Q: What surface of the target does this binder cover?

A: A mostly helical patch on a DUF3253 domain-containing protein from Sneathiella, where small alanines lie among charged and aromatic residues.

Q: The target sequence is: MTDARNKSDDEATSPAEEDPVIGYILRAVSSGKDVAPQEIAAAIAADRAKPTAPEDIWRKYMTAVRQQAIHLARQDKLLIIRKGEVADPNDFKGLYKLRKVSSD

The starting antibody Fv is: VH: EVQLVESGGGLVQPGGSLKLSCAASGFTFSDYYMNWVRQAPGKGLEWVARINNKELGYDTYYADSVKDRFTISRDDSKNTAYLQMNNLKTEDTAVYYCARLEKYQRYPLDYWGQGTLVTVSS VL: QTVVTQEPSLTVSPGGTVTLTCGSSTGAVNFVMLPNWVQQKPGQAPRGLIGSTSNRASGTPARFSGSLLGGKAALTLSGVQPEDEAEYYCLLRVRGQRVFGGGTKLTVL

This is the structural model for those sequences.
């Protein structure tokens, strides 16, 4: 488990110490389609994994994606979808997808 | 209007060097990773190199065919990516394209330049 | 040495449906390979159509869809138009490298 909540650059006023995983999630769901967390983990691995990393390194990011998805859903900034329906972010198990919050 | 304009191509002898530039405009350059892709005459596309943005520490990646001979770089203050090519070989002869890739890699290499021709011949 | 394999050529009638495939010598194609599809018309620079398996660029017509099918990446064109005649390349991420397929020449008759 990696906590990416750390410092901004010393000089610049950075955005609040936002976990970079949040950017991957929000960009992925921006089209309005439901997105599997595996797609997000794969994108993170493609950007950040060293060339020498194991080919399954993307699985390491699955826990971080789940943690940040729950965080966002508790803030009403993201929907967790199971079997086509909105799930309770505090109590769900098994396969899930992510959906952006509709403005309506 | 998104634009990518490659320059610096030309005729060079084997063993020579050349530096290509890719001038970008019409988008926030720092939100994009930059790629070089080449196409030998009458052939398909071959990926050459990628440089990530500042957020990812400007990490670089190369195809095995060019590793240790080519260096990708960028200057965000000039919205420009570069490809330094050393120890050129005849098989490096191609049109060289630059292409942008939005951070987080959700979407494709959507915009490409028109390309610049590099000819390596004795 | 990773080889990415595409059909060399395919033909489809206007209004028809065609599926292009993209296989990897390393095994089944999956999400971690971030399949991309690139279109190149004769004498023109390429343009990206689909990234990360299924995500259309903003300028990509809805008749283009991407998926994983039978252990390969797939590009499906439904309701093909004459202007879709082009060469189509897939691009896969494999072992930290990016590898283009050989391209499929799509002829619209």
């Amino acid at each position: 488990m990696t906590d990416a909540r750390n410092k901004s650059d010393d000089e610049a006023t950075s955005p609040a110490e936002e976990d970079p995983v949040i950017g991957y999630i929000l960009r992925a769901v921006s089209s309005g389609k439901d997105v599997a967390p595996q797609e997000i983990a794969a994108a993170i691995a493609a950007d950040r994994a060293k060339p020498t990393a194991p080919e399954d390194i993307w699985r390491k990011y699955m826990t971080a994606v789940r943690q940040q998805a729950i965080h966002l859903a508790r803030q009403d900034k993201l929907l967790i979808i199971r079997k086509g329906e909105v799930a309770d972010p505090n109590d769900f198990k098994g396969l899930y997808k992510l959906r952006k919050v509709s403005s309506d | 209007e998104v634009q990518l304009v490659e320059s610096g191509g030309g005729l060079v002898q084997p063993g020579g060097s050349l530096k290509l530039s890719c001038a970008a405009s019409g988008f926030t350059f720092s939100d994009y990773y930059m790629n070089w892709v080449r196409q030998a005459p009458g052939k398909g596309l071959e990926w050459v190199a990628r440089i990530n943005n500042k957020e990812l520490g400007y990490d670089t990646y190369y195809a095995d065919s060019v590793k240790d001979r080519f260096t990708i770089s960028r200057d965000d203050s000039k919205n420009t990516a570069y490809l330094q090519m050393n120890n050129l070989k005849t098989e490096d002869t191609a049109v060289y394209y630059c292409a942008r890739l939005e951070k987080y890699q959700r979407y494709p290499l959507d915009y490409w330049g028109q390309g610049t021709l590099v000819t390596v011949s004795s | 040495q990773t080889v990415v394999t595409q059909e060399p050529s395919l033909t489809v009638s206007p209004g028809g449906t065609v599926t292009l495939t993209c296989g990897s010598s390393t095994g089944a194609v999956n999400f971690v390979m971030l399949p991309n599809w690139v279109q190149q018309k004769p004498g023109q620079a390429p343009r990206g159509l689909i990234g990360s398996t299924s995500n259309r660029a903003s300028g990509t017509p809805a008749r283009f869809s991407g998926s994983l099918l039978g252990g390969k990446a797939a590009l499906t064109l439904s309701g093909v138009q004459p202007e879709d005649e082009a060469e189509y390349y897939c691009l896969l991420r494999v072992r930290g490298q990016r590898v283009f397929g050989g391209g499929t020449k799509l002829t619209v008759l």

How should I read the comparisons?

A: All structures and outcomes are computed predictions of the interface, not measurements. Binder residues carry HC (heavy chain) or LC (light chain); the rest are the target's. Numbering runs sequentially along each chain.

Q: HC L56, in CDR-H2, rests against D47 and R48. Is the HC L56H variant a tighter or a looser binder?

A: Much looser, as predicted. The variant has no reliable modelled pose, so contacts cannot explain why.

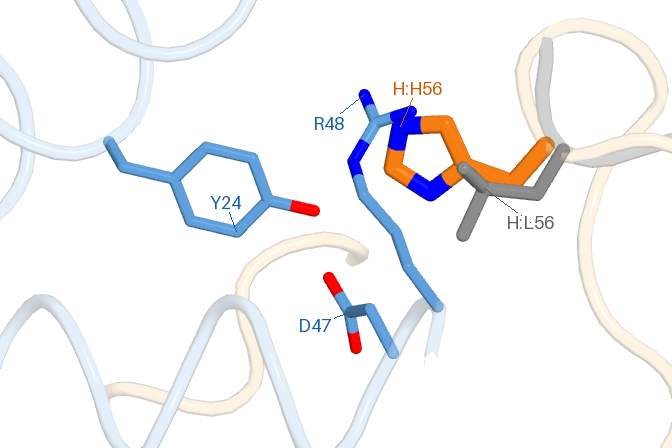
HC L56H overlaid on the earlier pose, with the old side chain gray, the new one orange and target Y24, D47 and R48 blue. Throughout, dashed lines are the polar contacts of just the one model drawn; the description keeps to bonds found in a majority of the models.

Q: Say we replace that leucine through HC L56K instead. Gain, loss or no real change?

A: A large predicted loss, again with an uncertain pose. Both results suggest that polar, basic side chains substitute poorly for this leucine.

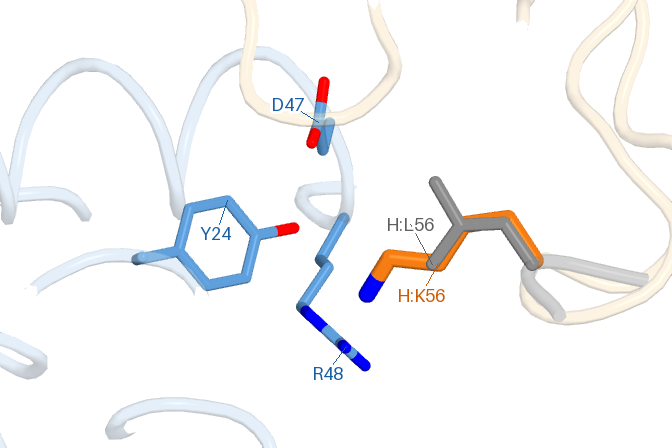
HC L56K overlaid on the earlier pose, near target Y24, D47 and R48.

Q: LC R93, in CDR-L3, touches A46. Does binding rise after LC R93Y?

A: Yes, predicted binding rises sharply, making this the best design so far. Tyrosine keeps the A46 contact, and its ring probably suits that nonpolar spot better than a charge does.

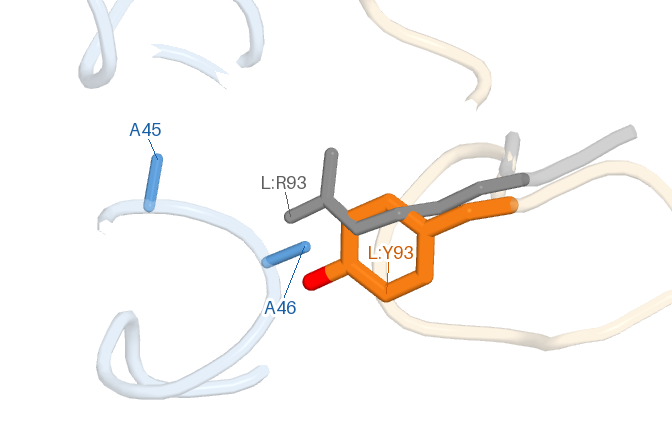
LC R93Y beside target A45 and A46.

Q: HC Y107, in CDR-H3, leans on R27, and LC L34, in CDR-L1, on A43. Is HC Y107I/LC L34F tighter or looser?

A: Looser, in the prediction. Phenylalanine reaches A42, A43 and A46, but isoleucine makes no lasting contact. Losing the ring against R27 may matter, though neither mutation is isolated.

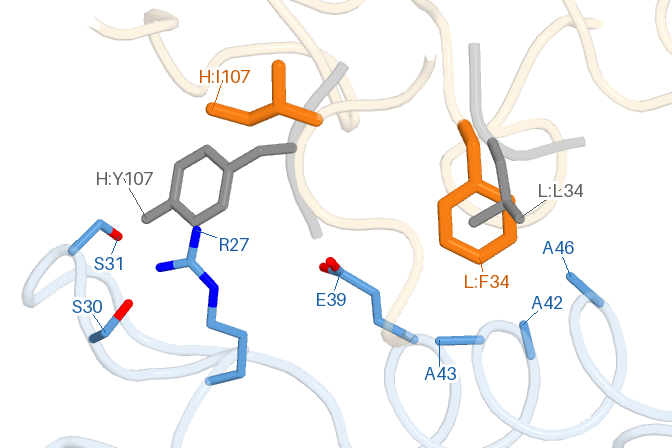
HC Y107I/LC L34F with target R27, A42, A43 and A46.

Q: HC Y33, in CDR-H1, lies against D47 and hydrogen-bonds to it. Would HC Y33N bring a gain, a loss or neither?

A: A predicted loss. Asparagine only grazes D47, probably because it is too short.

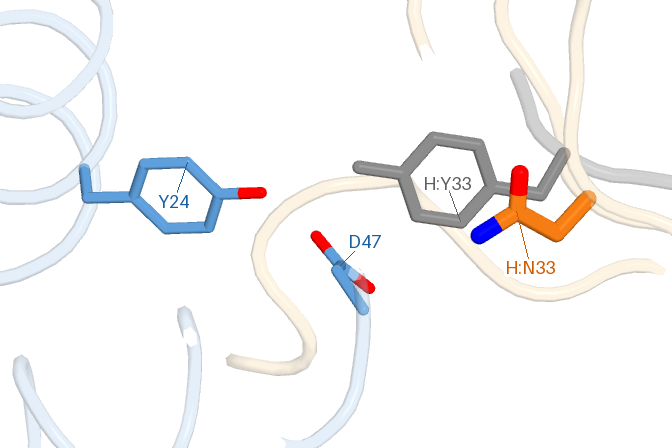
HC Y33N near target Y24 and D47.

Q: LC L34 touches A43, and LC Y93 touches A46. Does binding rise after LC L34D/Y93F?

A: No, it is predicted to fall steeply. Phenylalanine covers A45 and A46, while aspartate holds no stable contact. A charge beside alanines is a plausible cause, but either mutation could contribute.

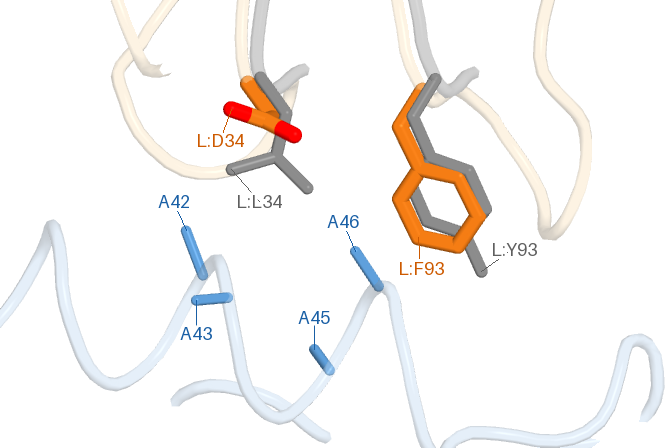
LC L34D/Y93F with target A42, A43, A45 and A46.

Q: HC Q105, in CDR-H3, presses on D47 and hydrogen-bonds to it. Is HC Q105F tighter or looser?

A: Looser, as modelled. Phenylalanine finds no consistent partner and cannot supply the hydrogen bond, which likely explains the drop.

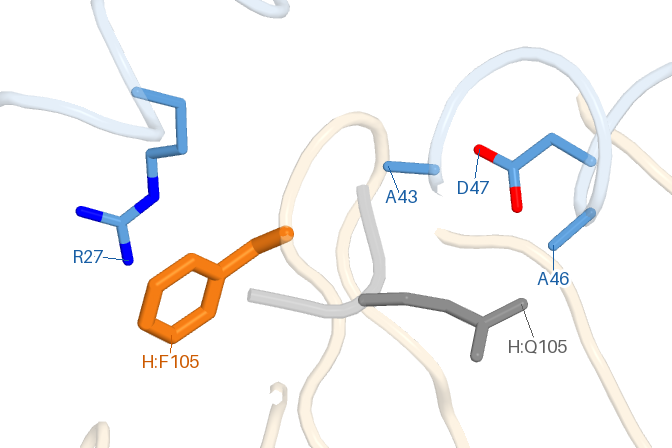
HC Q105F among target R27, A43, A46 and D47.

Q: HC R106, in CDR-H3, salt-bridges E39, touches A28 and V35, and bonds to the A28 backbone. LC V32, in CDR-L1, meets A42 and W58. Say we introduce HC R106V/LC V32M: gain, loss or neither?

A: No real change is predicted, so the pair is not kept. The new valine contacts R27 and A28, methionine retains A42 and W58, and LC S54 gains a hydrogen bond to K33. These may offset the lost arginine contacts.

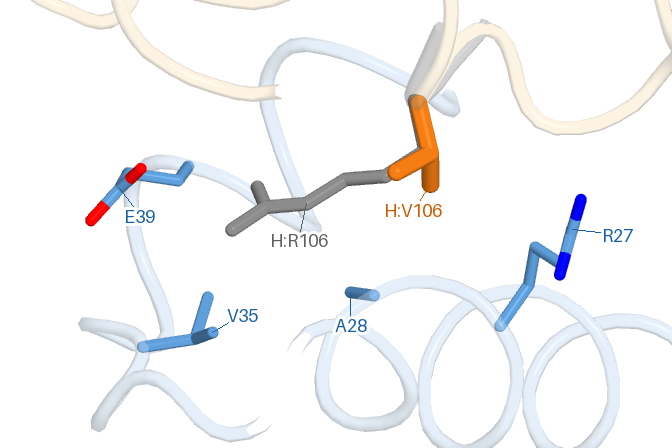
HC R106V with target R27, A28, V35 and E39.

Q: HC R50, in CDR-H2, hydrogen-bonds to the backbone of A46 and D47. Does binding rise after HC R50Y?

A: No, predicted binding stays flat, and arginine remains. Tyrosine only brushes A46 and several backbone bonds disappear, but new links, including a salt bridge from HC E55 to R48, may compensate.

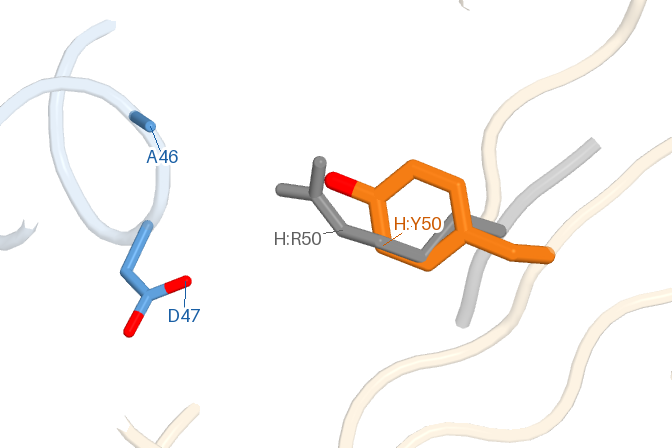
HC R50Y beside target A46 and D47.

Q: HC E102, in CDR-H3, salt-bridges R27, while HC Q105 bonds to D47. Is HC E102L/Q105F tighter or looser?

A: The prediction is looser. Leucine rests on R27, and phenylalanine skims Y24, A43 and D47. Two polar links vanish, but HC Q105F is unfavorable alone, so leucine's share is unclear.

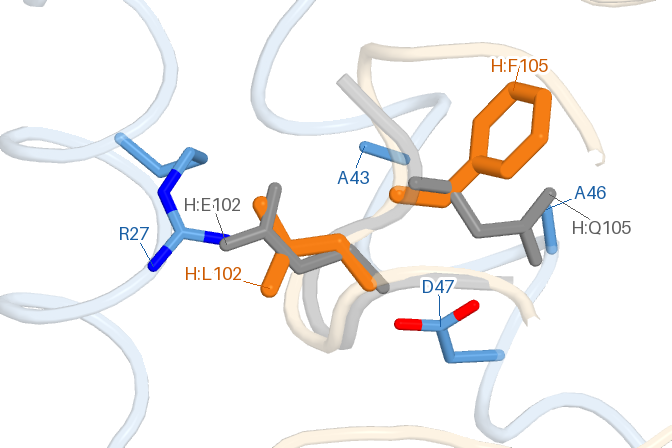
HC E102L/Q105F with target R27, A43, A46 and D47.

Q: Say we change only that R27 partner, with HC E102Q. Gain, loss or no real change?

A: A computed loss. The salt bridge becomes a hydrogen bond, and HC R106 also loses its bridge to E39. Glutamine is similar in size, so the negative charge probably matters.

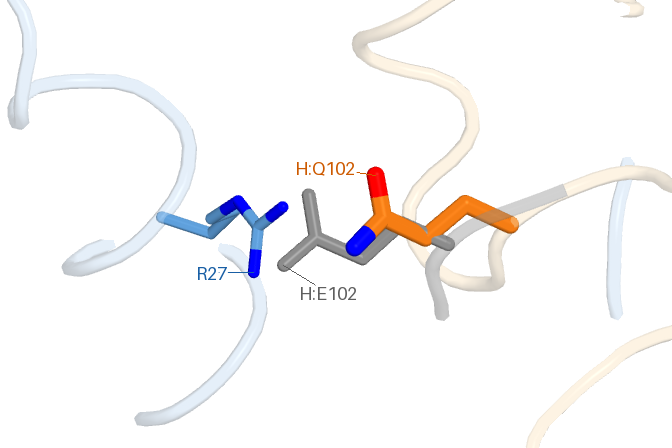
HC E102Q facing target R27.

Q: HC E55, in CDR-H2, grazes P20, and HC R106 engages A28, V35 and E39. Does binding rise after HC E55Q/R106F?

A: Yes, it rises in the prediction, and both mutations join the best design so far. Glutamine still hardly reaches P20, while phenylalanine nestles among Y24, R27, A28, I40 and A43. That broader packing may outweigh the lost salt bridge, though neither mutation is assessed alone.

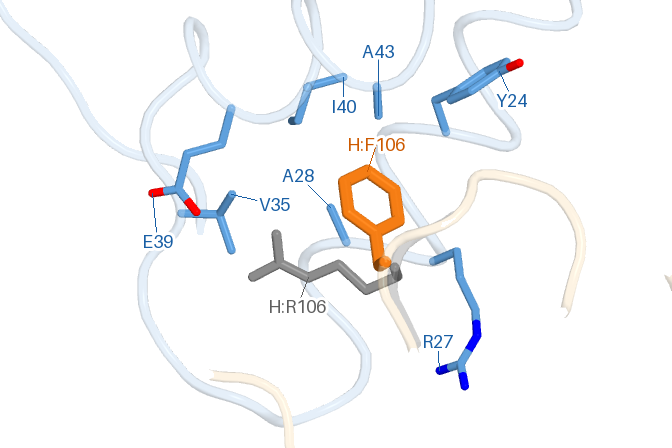
HC R106F among target Y24, R27, A28, E39, I40 and A43.

Q: HC L56 contacts D47 and R48, and LC S54, in CDR-L2, now bonds to K33. Is HC L56Y/LC S54G tighter or looser?

A: Far looser, as modelled. Tyrosine bonds to Y24 and keeps R48 but leaves D47, while glycine loses the K33 bond. Either could hurt, although the result fits the earlier sensitivity of HC L56.

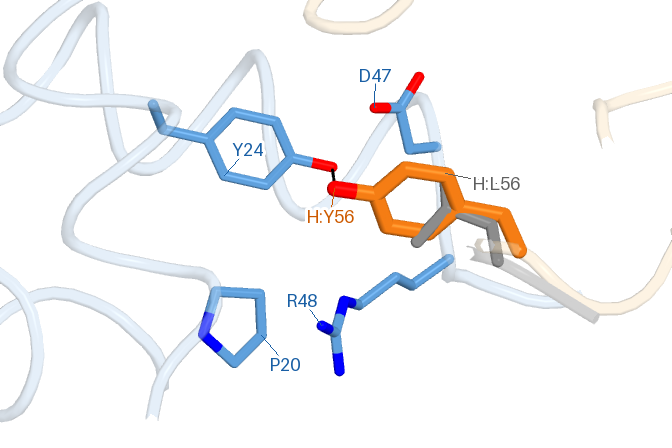
HC L56Y near target P20, Y24, D47 and R48.

Q: HC N52, in CDR-H2, bonds to the D47 backbone, while LC M33, in CDR-L1, has no regular partner. Would HC N52K/LC M33H bring a gain, a loss or neither?

A: A predicted gain, and both carry forward. Lysine keeps the backbone bond, histidine hydrogen-bonds to target E55, and LC V32 also reaches that glutamate. This foothold may outweigh two backbone bonds lost elsewhere, but the mutations' effects cannot be separated.

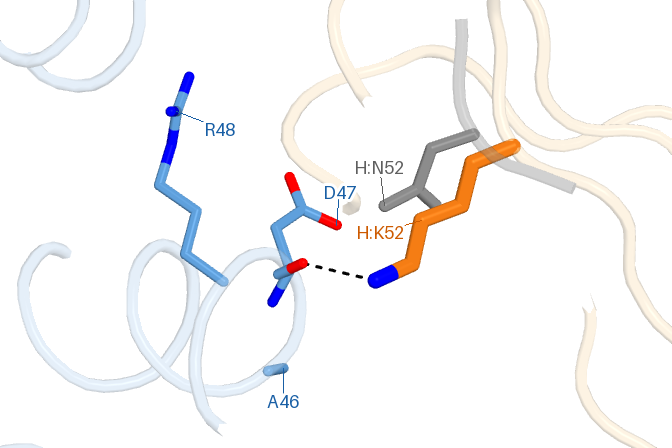
HC N52K beside target A46, D47 and R48.

Q: HC F106 sits among Y24, R27, A28, I40 and A43, and LC F31, in CDR-L1, covers Q38, E39, A42 and W58. Does binding rise after HC F106W/LC F31N?

A: No, predicted binding falls sharply. Tryptophan trades Y24 and I40 for V35 and E39, asparagine keeps only E39, and HC L56 loses its packing. Extra bulk at one site, a missing ring at the other, or both may be responsible.

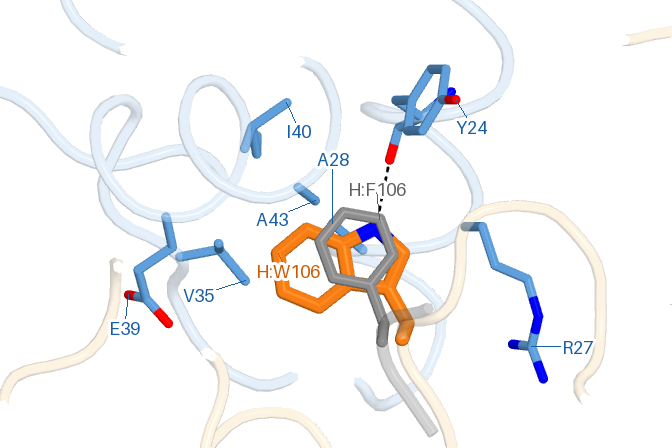
HC F106W among target Y24, R27, A28, V35, E39, I40 and A43.

Q: Which design is best overall?

A: The one carrying HC N52K/E55Q/R106F and LC M33H/R93Y, predicted to bind far better than the start, with a confidently modelled interface: VH: EVQLVESGGGLVQPGGSLKLSCAASGFTFSDYYMNWVRQAPGKGLEWVARIKNKQLGYDTYYADSVKDRFTISRDDSKNTAYLQMNNLKTEDTAVYYCARLEKYQFYPLDYWGQGTLVTVSS VL: QTVVTQEPSLTVSPGGTVTLTCGSSTGAVNFVHLPNWVQQKPGQAPRGLIGSTSNRASGTPARFSGSLLGGKAALTLSGVQPEDEAEYYCLLYVRGQRVFGGGTKLTVL

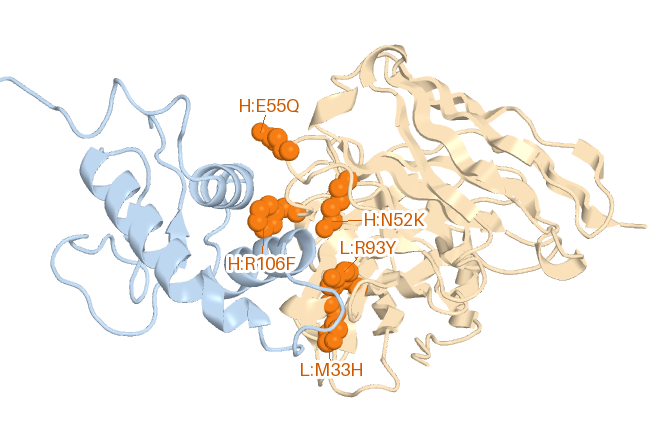
The whole final complex, with the target pale blue, the binder pale orange and side chains that differ from the start as orange spheres.

Q: What does this target want from a binder?

A: The predictions favor surrounding D47 with hydrogen-bond donors, namely HC Y33, HC Q105 and HC K52, with HC L56 packed alongside. At R27, they favor the negative charge of HC E102, accompanied by the rings of HC Y104 and HC Y107.

They also favor aromatics over the alanines: LC Y93 on A46 and, judging only from paired mutations, HC F106 between A28 and A43 and LC F31 near A42. The bond from LC H33 to target E55 carries the same caveat.

They disfavor histidine or lysine in place of HC L56, removing the side-chain hydrogen bonds to D47, neutralizing HC E102 and, more tentatively, placing charge against the alanine patch.